# Mutating a nanobody against Complexin-2

Our target was Complexin-2 from Bacillota, possibly a single domain of it.

Target sequence: MEYKYNPEDYEEVLCEYMTAFYRAYEEKNRLYMSAEMQHLYAETKYAMKEGDITTADREEMLMYFGGLIDD

Starting nanobody: QVQLQESGGGLVQPGGSLRLSCAASGFTLSSYANYWVRQAPEKGLEWVSTITKFKGRTYYKDSVKGRFTVSRDNAKNTLYLQMNSLKPEDAAQYYCAAYSTAPYDYSDYRGQGTQVTVSS

Structure prediction before any mutation:
């Protein structure tokens, strides 16, 4: 099953954090999933303020990644 | 030969300070996201701090924010954690880790850890 967000579609920082999140998710490594979720929370807010994504985009992204952590 | 080696742990009184070091050999730390994680007795591993590959941004667990500072010296290939205002709940084995964020690179390096003990 393909992931909803392709890291290559985003700026270097978001790309890095999405890539790391997906790796931790596939490895079932909850320690790194937790760490990467904190990075995504902060960096999607930064991207929103820079105009790279909308508020609605950020909310949808956070719901998606948060859902992967829950199962 | 890839190695991460932590040092600088010890016994300190509440309110005291310690600086942990993590020297890397066999690879370049700044090519990876670098983490400090810790484990207290009978608890799982807990994320403490990150310094990122790109732009060197820093992140902290809420309970250590304002007290701990992560840094990296690329010339020495060494990661640091400055810990100030230490509390008994900070006592743990501290590990540094390097985790690849690149596609198809599954590197996941961790040292053997250094013990931090906080007692009154």
């Amino acid at each position: 099953m393909e992931y909803k967000y392709n890291p290559e579609d985003y700026e270097e920082v978001l790309c890095e954090y999405m890539t790391a999140f997906y790796r931790a998710y596939e490895e079932k490594n909850r320690l790194y999933m937790s760490a990467e979720m904190q990075h995504l929370y902060a960096e999607t807010k930064y991207a929103m303020k820079e105009g790279d994504i909308t508020t609605a985009d950020r909310e949808e992204m956070l719901m998606y990644f948060g859902g992967l952590i829950d199962d | 030969q890839v190695q991460l080696q932590e040092s600088g742990g010890g016994l300190v009184q509440p309110g005291g300070s310690l600086r942990l070091s993590c020297a890397a050999s066999g690879f370049t730390l700044s090519s990876y996201a670098n983490y400090w994680v810790r484990q207290a007795p009978e608890k799982g591993l807990e994320w403490v701090s990150t310094i990122t590959k790109f732009k060197g941004r820093t992140y902290y667990k809420d309970s250590v924010k304002g007290r701990f500072t992560v840094s990296r010296d690329n010339a020495k290939n060494t990661l640091y954690l400055q810990m100030n205002s230490l509390k008994p709940e900070d006592a743990a084995q501290y590990y540094c880790a390097a985790y690849s964020t690149a596609p198809y690179d599954y590197s996941d390096y961790r040292g053997q850890g250094t013990q931090v003990t906080v007692s009154s």

Every structure and binding effect you will meet here was predicted by computation, and none was measured at the bench.

## 1. Y99R

We began in the nanobody's CDR3, at Tyr99 (numbering runs sequentially along each chain). It lay against the target's Arg23, Ala24 and Tyr32, and hydrogen-bonded to Glu27 and the Ala24 backbone.

For binding to the target, Y99R was predicted to be beneficial, and this mutant became the parent, the design to build on and beat. Arg99 kept the contact with target Tyr32 and formed a salt bridge with Glu27, which no longer had the binder's acidic Asp108 close by. That charge pairing probably outweighed the cost of sitting near the target's positive Arg23.

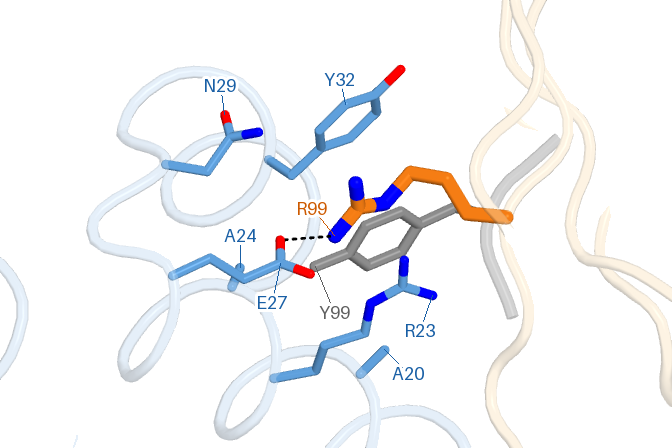
Y99R, with the old side chain gray, the new one orange, and target residues including Arg23, Glu27 and Tyr32 blue. Only one of the repeated predictions is pictured each time, with dashes for its possible hydrogen bonds; the description keeps to bonds found in a majority of the models.

## 2. G56S

Gly56, in CDR2, had no lasting contact with the target. According to the prediction, the G56S mutant bound about as well as the parent, which we kept. Serine found no partner either.

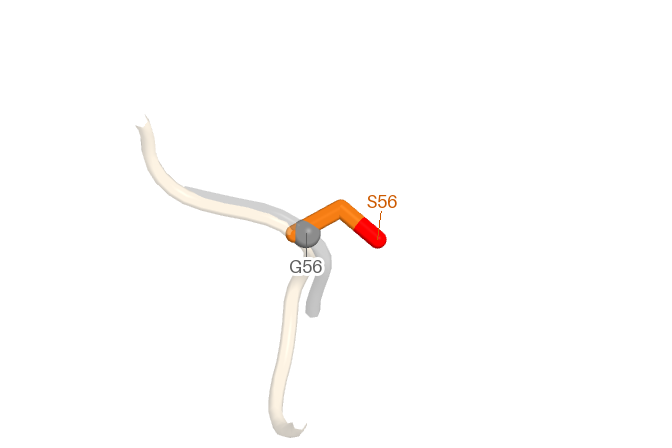
G56S, with no target residue near enough to draw.

## 3. T52L and R99K

Thr52 in CDR2 rested on target Tyr17, while Arg99 paired with target Glu27. Now, when it came to T52L with R99K, predicted binding got far worse, and the parent stayed. No reliable complex emerged. Keeping the positive charge was not enough, but either lysine's shorter reach or leucine's bulk could have been responsible.

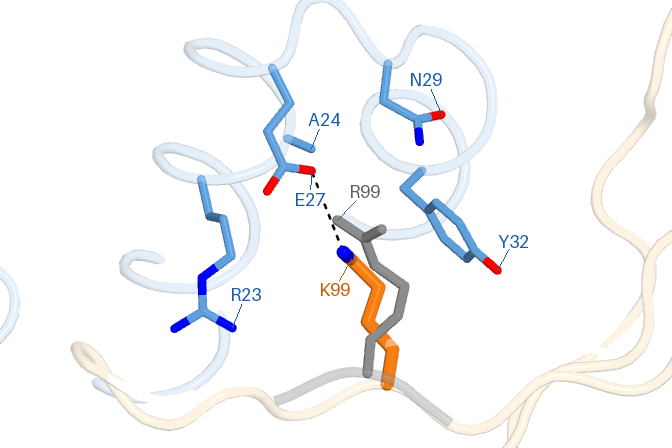
R99K beside target Arg23, Glu27 and Tyr32.

## 4. K53Y, R99D and S100Q

Lys53 in CDR2 grazed target Glu16, Arg99 bridged to target Glu27, and the backbone of CDR3's Ser100 hydrogen-bonded to target Arg23. This mutant was expected to show far weaker binding than the parent, and was dropped. Its placement was uncertain. Aspartate might repel Glu27, though we cannot separate that from the other mutations.

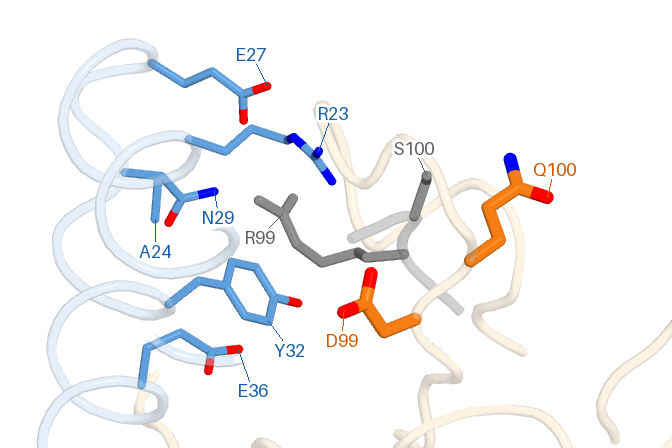
R99D and S100Q near target Arg23, Glu27 and Glu36.

## 5. K55R, R99Y and D108S

Lys55 in CDR2 leaned on target Val13, Arg99 held target Glu27, and Asp108 in CDR3 brushed target Arg23. So here was the deal with this mutant: its computed binding was far worse, with no convincing docked arrangement, and we left it behind. Giving up the salt bridge probably contributed, but the starting design had docked with Tyr99, so the other mutations may have mattered too.

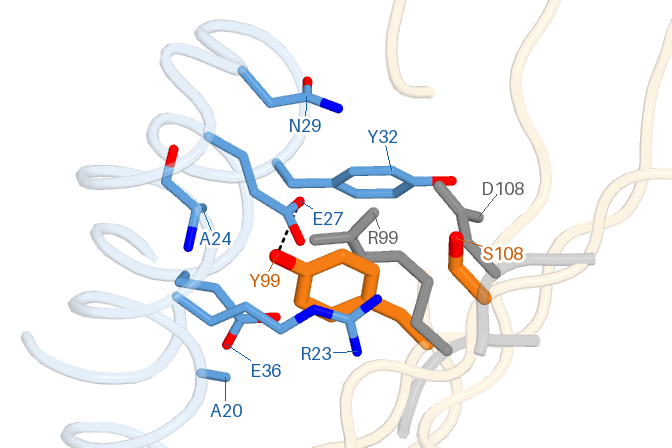
R99Y and D108S with target Arg23, Ala24, Glu27 and Tyr32.

## 6. F54H and Y106P

Phe54 in CDR2 touched target Glu16 and bonded to it through its backbone. In CDR3, the backbone of Tyr106 bonded to target Arg23.

For predicted binding, the pair was neutral, so the parent stood. His54 lay against target Glu12 and Glu16, and Pro106 preserved the bond to Arg23. Proline still offers a backbone carbonyl, which may be why it was tolerated.

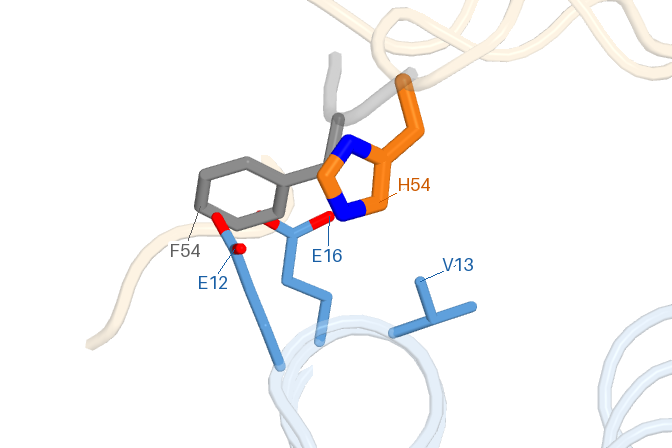
F54H beside target Glu12, Val13 and Glu16.

## 7. T50N, F54T and Y59V

These all sat in CDR2. Thr50 hydrogen-bonded to target His39, and Phe54 met target Glu16. Tyr59 nestled among the target's Tyr17, His39, Ala42 and Glu43, hydrogen-bonding to Tyr17 and Glu43.

According to the prediction, this mutant bound worse than the parent, and it was set aside. Asn50 and Thr54 still engaged the old partners, but Val59 reached only target His39. I would suspect the missing tyrosine ring and hydroxyl, although Y59V was never tried alone.

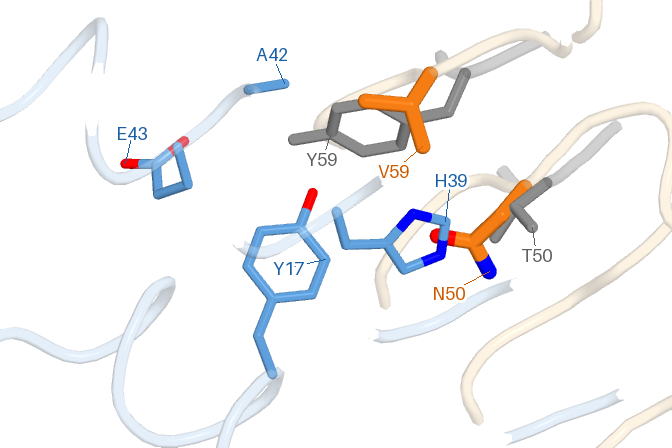
Y59V and T50N with target Tyr17, His39, Ala42 and Glu43.

## 8. S100Y

The binder's Ser100 used its backbone to hold target Arg23. When it came to S100Y, modelled binding got worse, so serine stayed. Tyr100 made no persistent contact, and farther away, the binder's Lys55 and Tyr59 lost their packing against target Val13 and Tyr17, respectively. A bulky ring probably shifted the loop and, with it, the nanobody's seating.

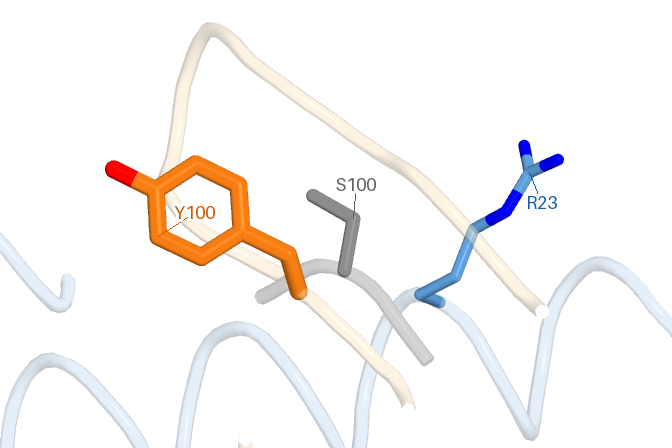
S100Y beside target Arg23.

## 9. K53G, K55R and R99Y

In the parent, Lys53 skimmed target Glu16, Lys55 touched target Val13, and Arg99 paired with target Glu27. The mutant was expected to bind more weakly than the parent, and was not kept.

Gly53 made no steady contact, Arg55 gained a salt bridge to target Glu12, and Tyr99 hydrogen-bonded to target Arg23, Ala24 and Glu27. Notice that a new salt bridge elsewhere apparently could not make up for what this combination gave away.

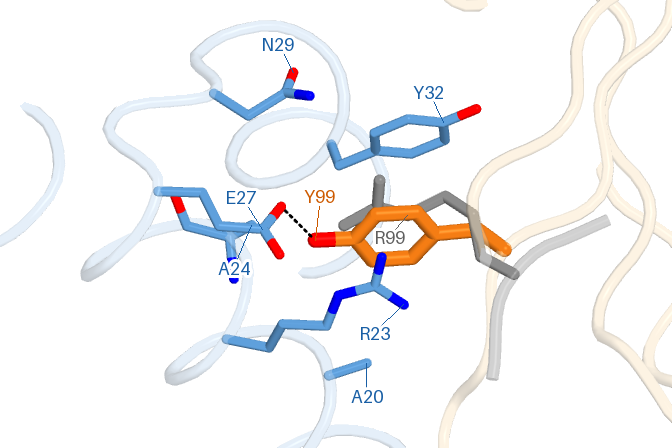
R99Y among target Arg23, Ala24, Glu27 and Tyr32.

## 10. Y35H

Over in CDR1, Tyr35 sat against target Tyr32 and hydrogen-bonded to Glu36. Here was the deal with Y35H: it was predicted to bind worse, so we kept tyrosine. His35 still touched Tyr32 but lost the bond to Glu36, most likely because the shorter side chain could not span the gap.

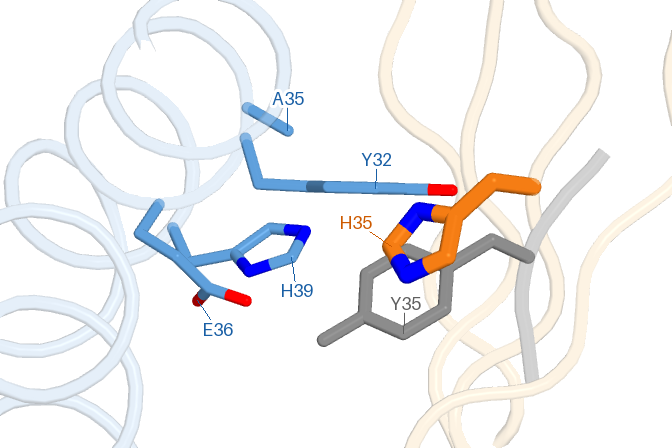
Y35H with target Tyr32, Ala35, Glu36 and His39.

## 11. R99M and S100E

Back in CDR3, Arg99 and Ser100 engaged the target's Glu27 and Arg23, respectively. For binding, this pair was computed to be severely detrimental, and it was discarded. With no trustworthy complex to inspect, we can only infer that removing a positive charge and adding a negative one near Glu27 was unfavorable.

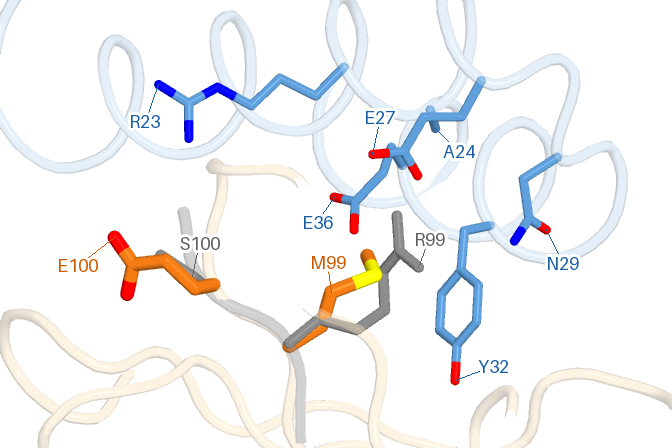
R99M and S100E near target Arg23, Glu27 and Glu36.

## 12. K55I, R99F and S107Y

The binder's Lys55 contacted target Val13, Arg99 met target Glu27 and Tyr32, and the Ser107 backbone in CDR3 bonded to target Arg23. According to the prediction, this mutant bound far worse than the parent, which remained. It could not be placed with confidence. Phenylalanine offers Glu27 neither a charge nor a hydrogen bond, a plausible cause, though not an isolated one.

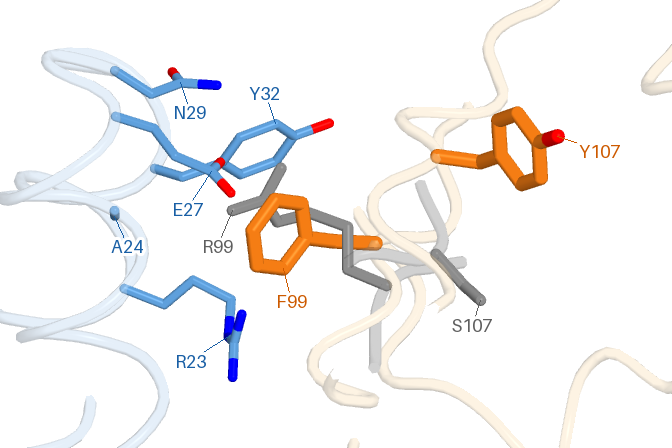
R99F and S107Y with target Arg23, Glu27 and Tyr32.

## 13. T52S and R57K

In CDR2, Thr52 rested on target Tyr17, while Arg57 lay along target Glu43 and formed a salt bridge with it. Now, with T52S and R57K, predicted binding got better, and this became the new parent.

Ser52 only grazed target Glu16 and Tyr17, and Lys57 kept the salt bridge without the packing. Smaller side chains may have fitted more comfortably, but the contacts do not explain the gain, and neither mutation can claim it alone.

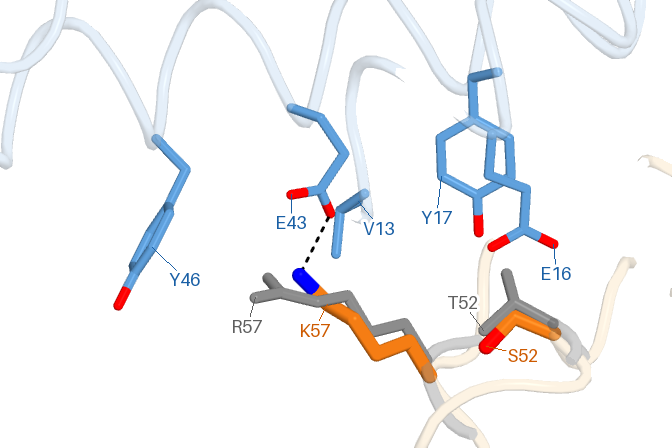
R57K and T52S with target Glu16, Tyr17, Glu43 and Tyr46.

## 14. S31D

Ser31 in CDR1 had no regular partner on the target. The S31D mutant was expected to show binding on par with the parent, and was not adopted. Asp31 also stayed out of contact. The binder's Phe54 stopped packing against target Glu16, at no evident cost.

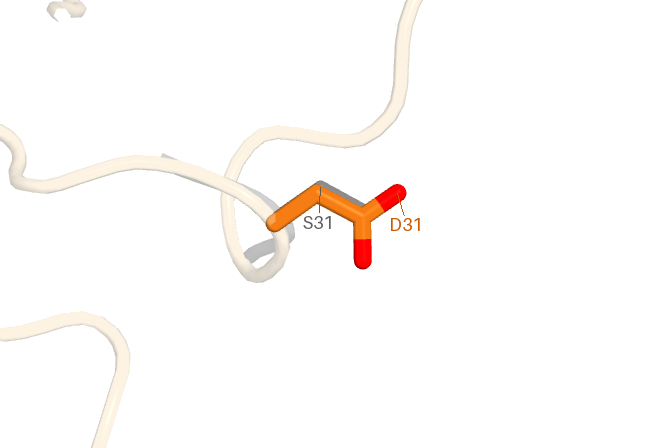
S31D, with no target residue within drawing range.

## 15. K53A, K55G and G56S

In this parent's CDR2, Lys53 lay against target Glu16, while Lys55 and Gly56 had no stable contacts. So here was the deal with this mutant: it was predicted to bind better, and it took over as parent.

None of the new residues held on to the target, and the binder's Phe54 lost its packing against target Glu12 and Glu16, so the contacts leave the gain unexplained. Since G56S alone had been neutral in an earlier parent, trimming the lysines or reshaping the loop as a whole may have helped.

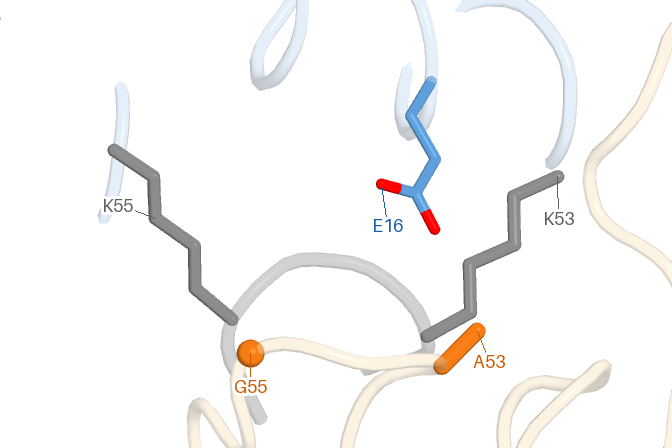
K53A and K55G near target Glu16.

## 16. A102R

Ala102 in CDR3 just brushed target Thr19. For modelled binding, A102R was neutral, and the parent was unchanged. Arg102 made the same faint contact, suggesting that its extra length went into solvent.

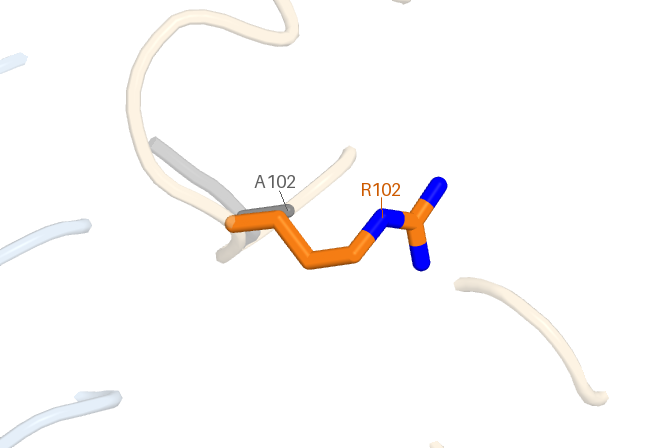
A102R, with no target residue close enough to be shown.

## 17. R99M

The binder's Arg99 still paired with target Glu27, touched Tyr32 and sat near Arg23. According to the prediction, the R99M mutant bound far worse than the parent, so arginine stayed. No dependable complex was found, and here a single mutation was responsible. Methionine is long and flexible but uncharged, which points to the interaction with Glu27 as an anchor.

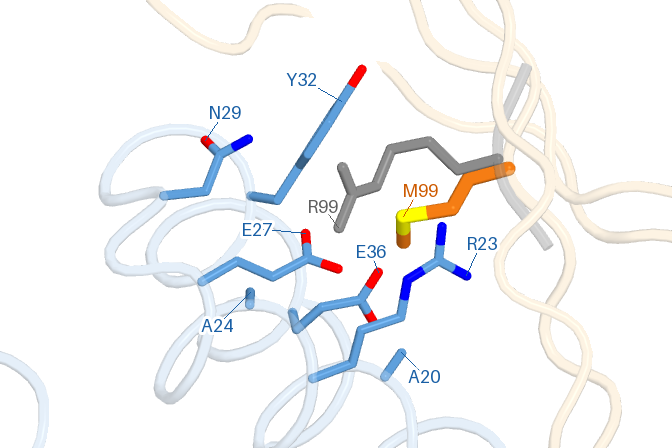
R99M among target Arg23, Glu27 and Tyr32.

## 18. T50L and S100N

The binder's Thr50 touched and hydrogen-bonded to target His39, and its Ser100 backbone bonded to target Arg23. When it came to this pair, computed binding got far worse, and we kept the parent. The binding geometry was left unresolved. Leucine cannot form the side-chain hydrogen bond available to threonine or asparagine at position 50, and Asn100 may have disturbed CDR3; either could have contributed.

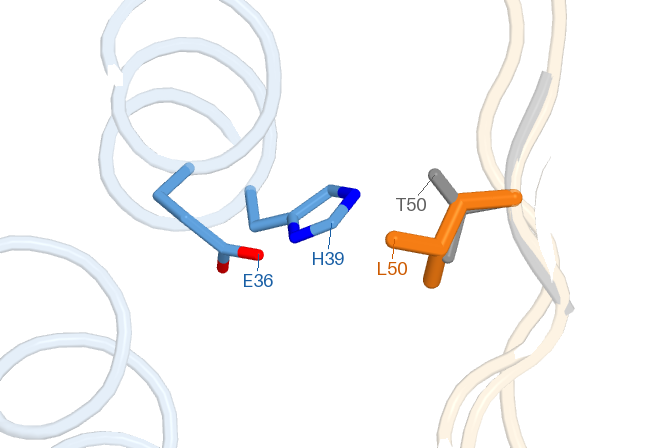
T50L, with the mutant laid onto the parent's pose, beside target Glu36 and His39.

## What this target wants from a binder

The best design overall was mutant 15, carrying T52S, K53A, K55G, G56S, R57K and Y99R. It was predicted to bind far better than the starting nanobody, with a confidently modelled interface.

Final sequence: QVQLQESGGGLVQPGGSLRLSCAASGFTLSSYANYWVRQAPEKGLEWVSTISAFGSKTYYKDSVKGRFTVSRDNAKNTLYLQMNSLKPEDAAQYYCAARSTAPYDYSDYRGQGTQVTVSS

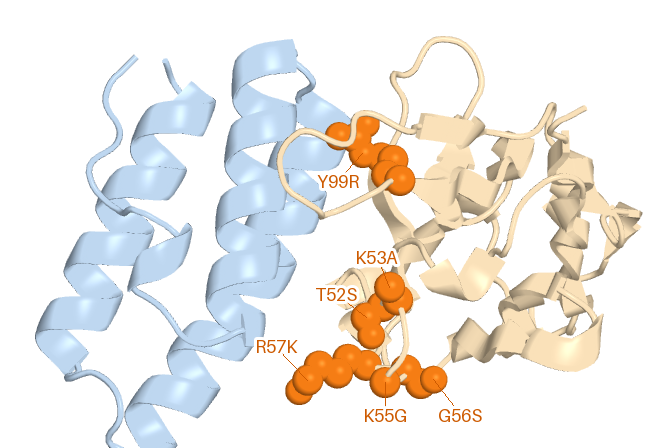
The final complex, with the target pale blue, the binder pale orange, and side chains that differ from the start as orange spheres.

So what should you take home? The predictions favored arginine at binder position 99, facing target Glu27 and Tyr32. Tyrosine was a weaker option, and every mutant with another residue there fared far worse, though only methionine was tried alone. Nearby, the backbone of binder residues 100 and 105 to 107 held target Arg23, with small serine preferred at 100, while binder Thr101 met target Glu16 and Ala20.

The favored design also kept polar side chains with suitable reach: Tyr35 for target Glu36, Thr50 for target His39, Tyr59 for target Tyr17 and Glu43, and positive Lys57 for that same glutamate. In the framework, Val37 and Leu45 covered target Leu31, and Trp47 lay on target Ala35 and Gln38, though these hydrophobic residues were never varied. Small residues at binder positions 52, 53, 55 and 56 were favored in combination, even as contacts disappeared.

The predictions argued against removing the binder's Arg99, shortening Tyr35 or putting a bulky ring at 100. More tentatively, because those mutations came with others, they argued against nonpolar replacements at 50 and 59.